User: How can an antibody grip a row of exposed β-strands where acidic and basic side chains mingle with small hydrophobic ones? That is the problem posed by this site on a DUF4878 domain-containing protein from Sphingomonas sp. SORGH_AS_0879.

Target: MNRFVILAIGCVSVGACSKTEKPEDVARAFIVDNAAGRGAEVLERIDPAVRPLAGMMVAAAPKTATSGPPPHGGIKTVEVLDTKTVDPDYAIVETVSHFGDGTEVSRTAKLRRVDGKWYITM

Starting Fv, heavy chain (HC) and light chain (LC): VH: QVQLQESGPELVKPGASVKISCKASGYFLNVYDISWVKQSNGKSLEWIGIIYHDDGKTNYNQKFKGKATLTVDQASSTAYMQLNSLTSEDSAVYYCVRSNFKTGAFEYWGQGTTLTVSS VL: DIVLTQSPSSIYASLGERVTLTCKASQDVGIGLNWFQQKPGKSPKTLIYRTRILVDGVPSRFSGGGSGQDYSLTISSLEFEDIGIYYCLQNHKFPFTFGGGTRLEIK

A model of the two together, with the target as the first chain:
Amino acid sequence: MNRFVILAIGCVSVGACSKTEKPEDVARAFIVDNAAGRGAEVLERIDPAVRPLAGMMVAAAPKTATSGPPPHGGIKTVEVLDTKTVDPDYAIVETVSHFGDGTEVSRTAKLRRVDGKWYITM
Amino acid sequence: QVQLQESGPELVKPGASVKISCKASGYFLNVYDISWVKQSNGKSLEWIGIIYHDDGKTNYNQKFKGKATLTVDQASSTAYMQLNSLTSEDSAVYYCVRSNFKTGAFEYWGQGTTLTVSS
Amino acid sequence: DIVLTQSPSSIYASLGERVTLTCKASQDVGIGLNWFQQKPGKSPKTLIYRTRILVDGVPSRFSGGGSGQDYSLTISSLEFEDIGIYYCLQNHKFPFTFGGGTRLEIK
Repeated sequence: MNRFVILAIGCVSVGACSKTEKPEDVARAFIVDNAAGRGAEVLERIDPAVRPLAGMMVAAAPKTATSGPPPHGGIKTVEVLDTKTVDPDYAIVETVSHFGDGTEVSRTAKLRRVDGKWYITM
Repeated sequence: QVQLQESGPELVKPGASVKISCKASGYFLNVYDISWVKQSNGKSLEWIGIIYHDDGKTNYNQKFKGKATLTVDQASSTAYMQLNSLTSEDSAVYYCVRSNFKTGAFEYWGQGTTLTVSS
Repeated sequence: DIVLTQSPSSIYASLGERVTLTCKASQDVGIGLNWFQQKPGKSPKTLIYRTRILVDGVPSRFSGGGSGQDYSLTISSLEFEDIGIYYCLQNHKFPFTFGGGTRLEIK
């Protein structure tokens, strides 16, 4: 029995909708946030087991490098070429960043699933 | 860091067989393909074939069918290439290369194995 | 088999100059054109795959381009470490085939 119409589009079945981010979604968001200098968002996507060290690295990095125009015209899109499932809790995502000036650069993200959520691992 | 460590140099007689190994570290052979390449005289390059990670199937350059056999041992993370009925024409440097057939990636090369076939 | 022709066979250029290497295919290879560098006595290092995708960790002074049968690799500002032989490879159609290489030297 559905008393609320708020979720009428797309998610009307009990337990049918998945709200969990896939490893490719996490990788894409991490790359975009990192390029934008969003350090807090970046840290939240890193595996909790390594986050204290990653936080020290992010805090030590110069923020002033992001004050000018974004390199290569900034990221327009991040394309996922392949998601490799090494085991149920470890994935490798191969991406390509497409920049405003037409530059294309590959990035490989390693991810670990912790308590049902995917995080960037180091 | 990705590393492909090939077996050491081989000096063999004509008619023999040799098995070259390619041990992978820093990535997993259950998710990457391995290609093999022959380099003759320090410049001439030929693709030998590819072995796929998902089913262990192979595609060979027709020139190397019957000459080369590609296998993978997942437990040891090691790819192998066996070369049969060796002649002086098989003297070359042989590379394993990490590949991804789905994306077209042909990226990380082993250090090479020098094979010398002489009487 | 698809033949890849690289020209010229040798290029001499000065530090800081822009260098363009070419690779001509005997038939259309789509996006399946790759570039790698080999320094004397060393194993090859892939720079570009799928015509223009820079491999992770390769300097951004390298870029790839082209389509159909005509492809190029560009070094925007030549450095000493760029000395070596550059090869193209097509992996569009079996068997995969290589170009004959272009040797890059510093004046």

Advisor: It has to cover the nonpolar patches while finding partners for the polar groups it buries. All structures and binding effects here are computational predictions, with no experimental measurements behind them. Numbering runs sequentially along each chain, and residues without an HC or LC label belong to the target.

Initially, HC CDR-H1 lies against K84, V86 and Y90 and hydrogen-bonds to E94, while CDR-H3 reaches L81, D82 and E94. LC CDR-L2 runs along E104 to R107. Each trial is compared with the template, the best design so far.

User: What does LC D56F do in CDR-L2?

Advisor: Predicted affinity rises. The aspartate's salt bridge with R107 is gone, but phenylalanine still packs against that arginine and keeps a backbone hydrogen bond to S106. Elsewhere, LC R52 gains a salt bridge with E104, and HC Y32 packs against I92. An aromatic ring can sit well against arginine, which, with the new contacts, may offset the lost charge pair. This becomes the template.

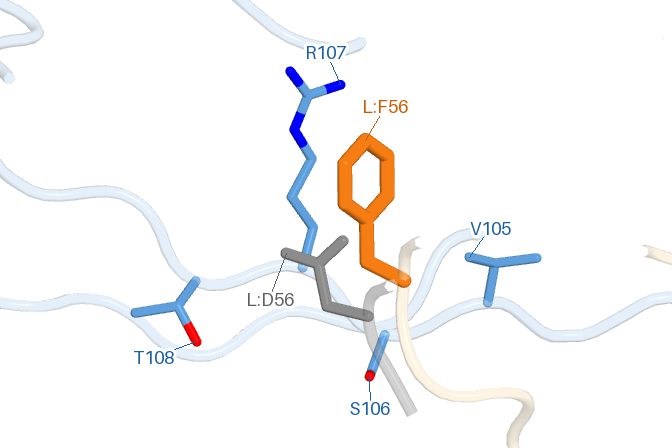
LC D56F near target S106 and R107, with the old side chain gray, the new one orange and target residues blue. Dashes in these pictures mark polar contacts in a single prediction; a bond that most other predictions lack is treated as absent in the text.

User: And HC Y32L and N100H with LC F56E?

Advisor: Computed binding goes down sharply, and no reliable pose emerges. In the template, HC Y32 packs against I92 and hydrogen-bonds to E94, HC N100 hydrogen-bonds to D82, and LC F56 rests on R107. Leucine has no hydroxyl to offer E94, and histidine changes the geometry available to D82. Either could matter, but the three substitutions cannot be separated.

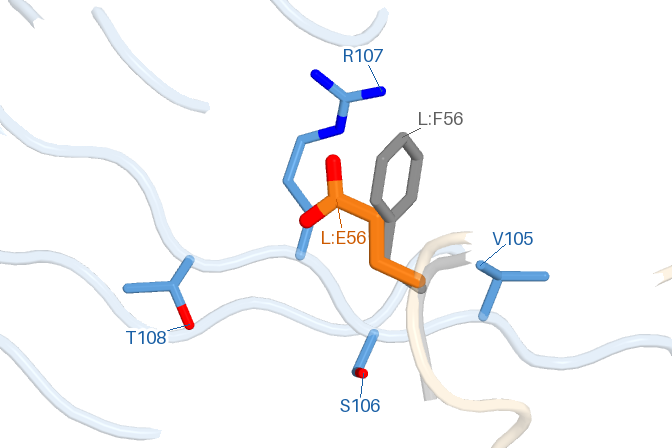
LC F56E beside target S106 and R107.

User: What about LC I53F alone?

Advisor: It underperforms badly in silico, with no trustworthy placement on the target. The CDR-L2 isoleucine fits against V96 and S106. Phenylalanine is also hydrophobic, so its larger, flat shape is the likely difficulty.

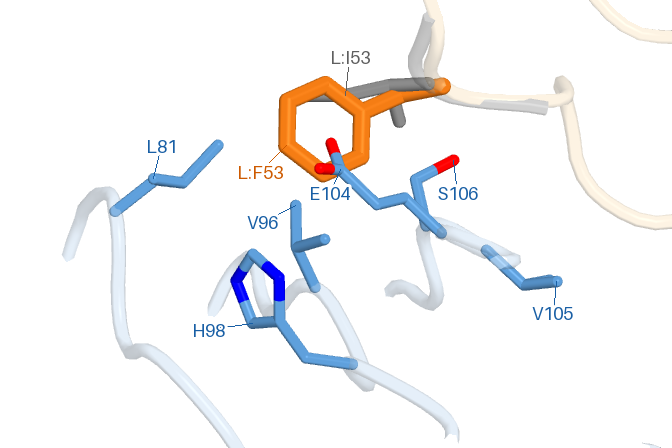
LC I53F overlaid on the template's pose, near target V96, E104 and S106.

User: How do HC A105K and E107D fare with LC F56D?

Advisor: They come out ahead in the prediction. In CDR-H3, HC A105 has no steady contact, whereas the lysine reaches far enough to pack against E94 and hydrogen-bond to S106. HC position 107 stays out of contact, and the restored LC D56 recovers its salt bridge with R107.

HC T103 trades packing on D82 for packing and a hydrogen bond with E94, and LC Y49 meets L81. HC Y32 loses its E94 hydrogen bond and I92 contact. A lysine near an acidic residue plausibly helps, though its contribution is not isolated. All three substitutions enter the template.

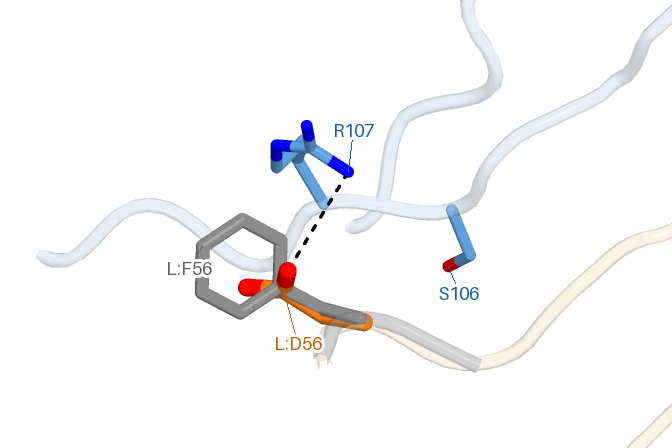
LC F56D by target S106 and R107, with the earlier binder overlaid on the new pose.

User: What happens with HC Y32E and K102R plus LC F94W?

Advisor: Predicted affinity falls steeply, and the pose becomes uncertain. HC Y32 packs against K84, HC K102 forms a salt bridge with D82, and LC F94 has no steady contact. Arginine preserves the charge, but glutamate removes a ring and brings an acid near E94. That is a possible cause, unproven in this combination.

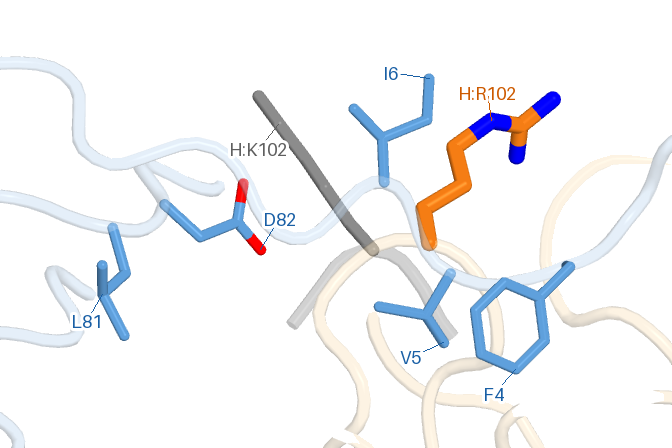
HC K102R overlaid on the template's pose, near target L81 and D82.

User: And HC Y52M and G104Y with LC I31V?

Advisor: This set comes out far behind in the prediction, although none of these positions steadily touches the target before or after. HC K105 swaps its S106 hydrogen bond for a salt bridge with E94, and HC Y32 regains E94. Packing is lost between HC T103 and E94, and between LC Y49 and L81. Replacing glycine might distort CDR-H3, but these mixed changes do not explain so large a drop.

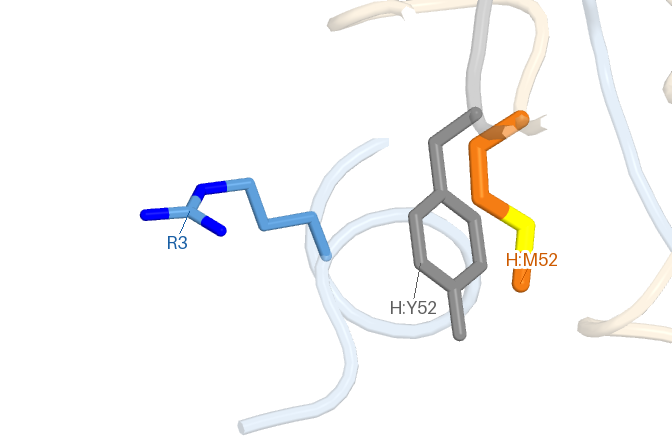
HC Y52M with target R3.

User: What of LC R50G, I53L and L54D, all in CDR-L2?

Advisor: The variant strongly underperforms in silico and finds no dependable pose. LC R50 packs against L81, and LC I53 against V96, E104 and S106. LC L54 covers V105 while its backbone pairs with those of E104 and S106. The substitutions remove one side chain, reshape another and put a charge by a valine, so several could disturb this strand pairing.

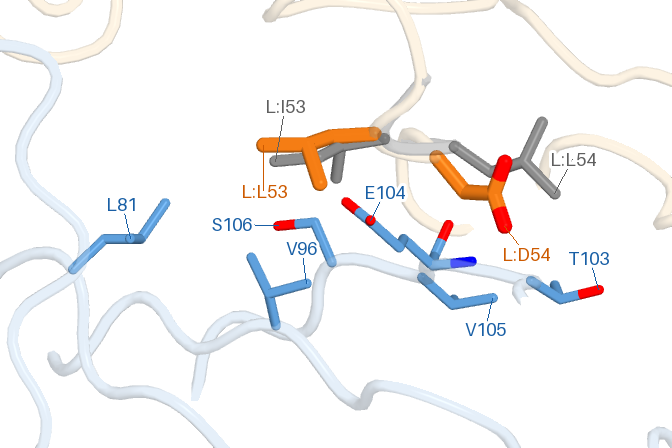
LC I53L and L54D overlaid on the template's pose, near target V96, E104, V105 and S106.

User: How about HC D55R, N59L and K102V?

Advisor: Computed binding goes down a long way, leaving no credible pose. The two CDR-H2 positions have no steady contacts in the template, whereas HC K102 pairs with D82. Valine cannot make that salt bridge, which makes it the natural suspect, though indirect effects from the others remain possible.

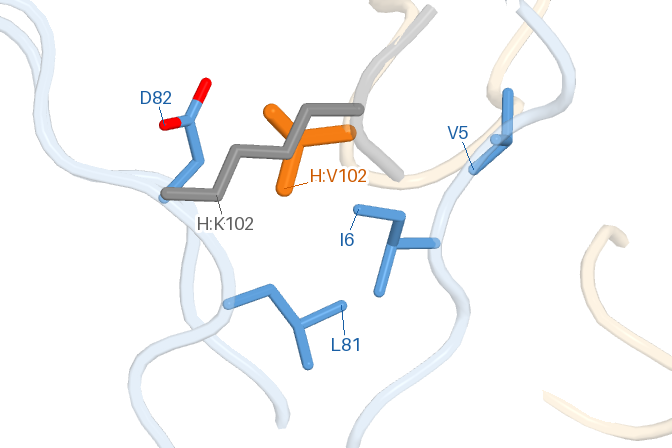
HC K102V overlaid on the template's pose, near target L81 and D82.

User: What does LC F94L do by itself?

Advisor: Predicted affinity is essentially unchanged. Neither side chain at this CDR-L3 position makes steady contact with the target, which probably explains the tolerance. The template keeps phenylalanine.

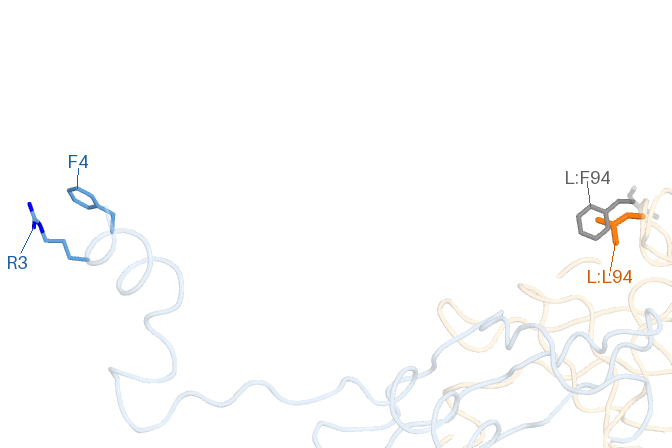
LC F94L with target R3 and F4.

User: And HC F28L with LC L54D and N91L?

Advisor: They finish well behind in the prediction, without a convincing pose. HC F28 packs against V86 and Y90, LC L54 against V105, and LC N91 has no steady contact. Both sets containing LC L54D do poorly, consistent with V105 preferring a nonpolar neighbor, but neither isolates it.

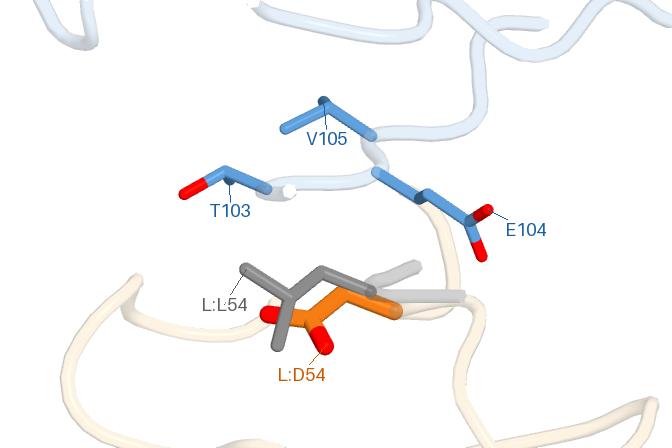
LC L54D beside target T103, E104 and V105.

User: What about HC F28T alone?

Advisor: Predicted affinity falls heavily, and the binder cannot be placed reliably. Threonine offers much less surface than the CDR-H1 phenylalanine, suggesting that this template depends on the ring's packing against V86 and Y90.

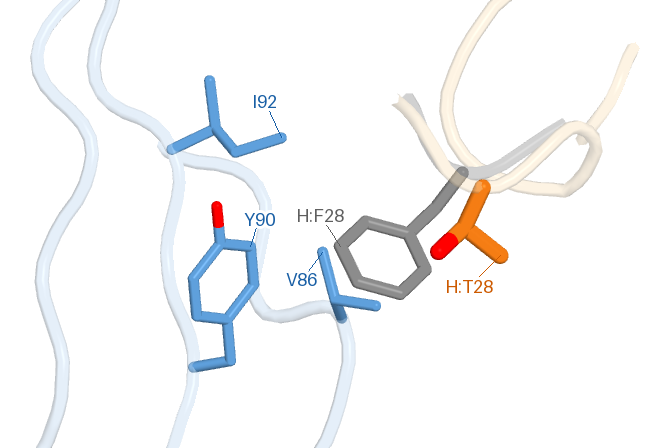
HC F28T overlaid on the template's pose, near target V86, Y90 and I92.

User: How do HC Y52D and S99D do with LC V55L?

Advisor: This combination outperforms the template in silico. Neither HC position has a steady contact before or after, and LC position 55 only grazes S106 either way. However, HC Y32 regains I92 and HC N100 adds a hydrogen bond to K84, while LC Y49 loses L81. The benefit may be indirect, through loop shape or charge, and no single substitution can claim it. All three carry forward.

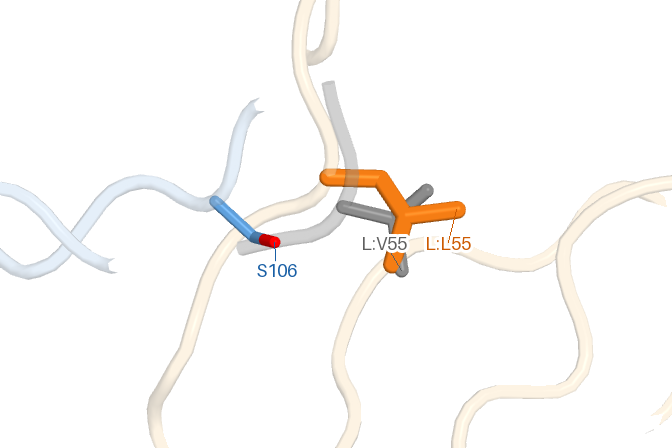
LC V55L next to target S106.

User: And HC F28T together with HC G56L and F101G?

Advisor: Computed binding stays about level. Threonine packs against V86, which is also the phenylalanine's only steady partner in this template. The other two positions make no steady contact before or after. The cost of HC F28T thus seems to depend on context: the ring may matter less without Y90, or the accompanying substitutions may compensate. The template stays as it is.

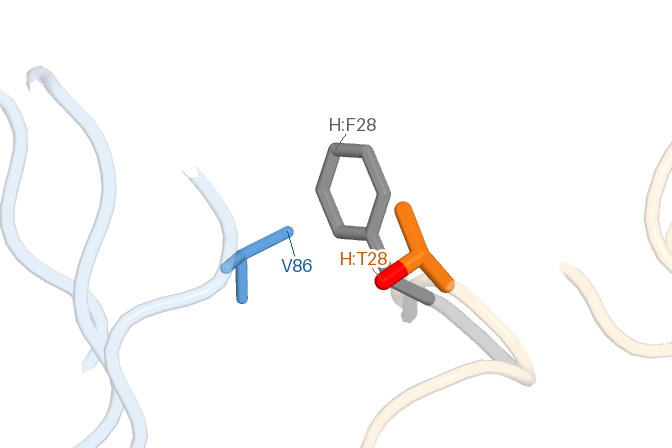
HC F28T against target V86.

User: What does HC Y32H do?

Advisor: Computed binding goes down markedly. Tyrosine packs against K84 and I92, whereas histidine merely brushes E94. HC F28 also loses V86, and HC V31 loses its backbone hydrogen bond to K84. The larger ring probably helps seat the whole CDR-H1 loop.

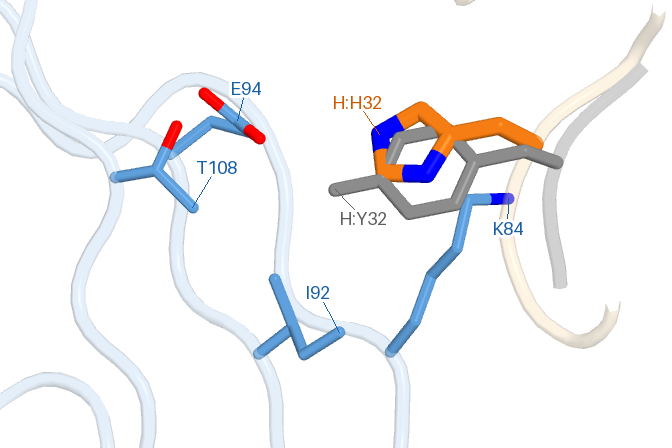
HC Y32H among target K84, I92, E94 and T108.

User: Which design is best overall?

Advisor: The one carrying HC Y52D, S99D, A105K and E107D with LC V55L. It comes out far ahead of the start in the prediction, with a confidently modelled interface.

Final sequence: VH: QVQLQESGPELVKPGASVKISCKASGYFLNVYDISWVKQSNGKSLEWIGIIDHDDGKTNYNQKFKGKATLTVDQASSTAYMQLNSLTSEDSAVYYCVRDNFKTGKFDYWGQGTTLTVSS VL: DIVLTQSPSSIYASLGERVTLTCKASQDVGIGLNWFQQKPGKSPKTLIYRTRILLDGVPSRFSGGGSGQDYSLTISSLEFEDIGIYYCLQNHKFPFTFGGGTRLEIK

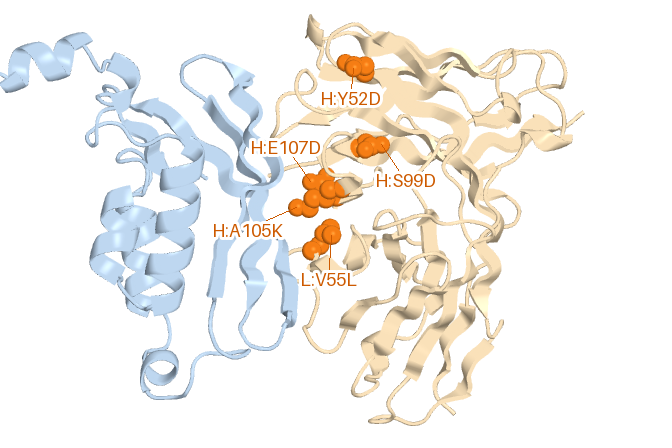
The final complex, with the target pale blue, the binder pale orange and side chains that differ from the start as orange spheres.

User: So what does this target want from a binder?

Advisor: The predictions favor a backbone that pairs with E104 and S106, supported by compact, branched LC I53 against V96 and nonpolar LC L54 over V105. Beside R107, LC position 56 accepts either aspartate or phenylalanine.

They also favor tyrosine at HC 32 against K84 and I92, and packing on V86 from HC 28, where phenylalanine is the safer choice. CDR-H3 supplies hydrogen-bonding and positive groups: HC N100 for D82, K84 and E94, HC K102 for D82, HC T103 for E94, and HC K105 lying across E94 to reach S106 and T108. That CDR-H3 evidence comes from contacts and combined substitutions.

The clearest things to avoid are phenylalanine at LC 53 and histidine at HC 32. More tentatively, avoid an acid at LC 54 or losing the charge at HC 102. Positions outside the interface also need care, since combinations there move predicted affinity in both directions.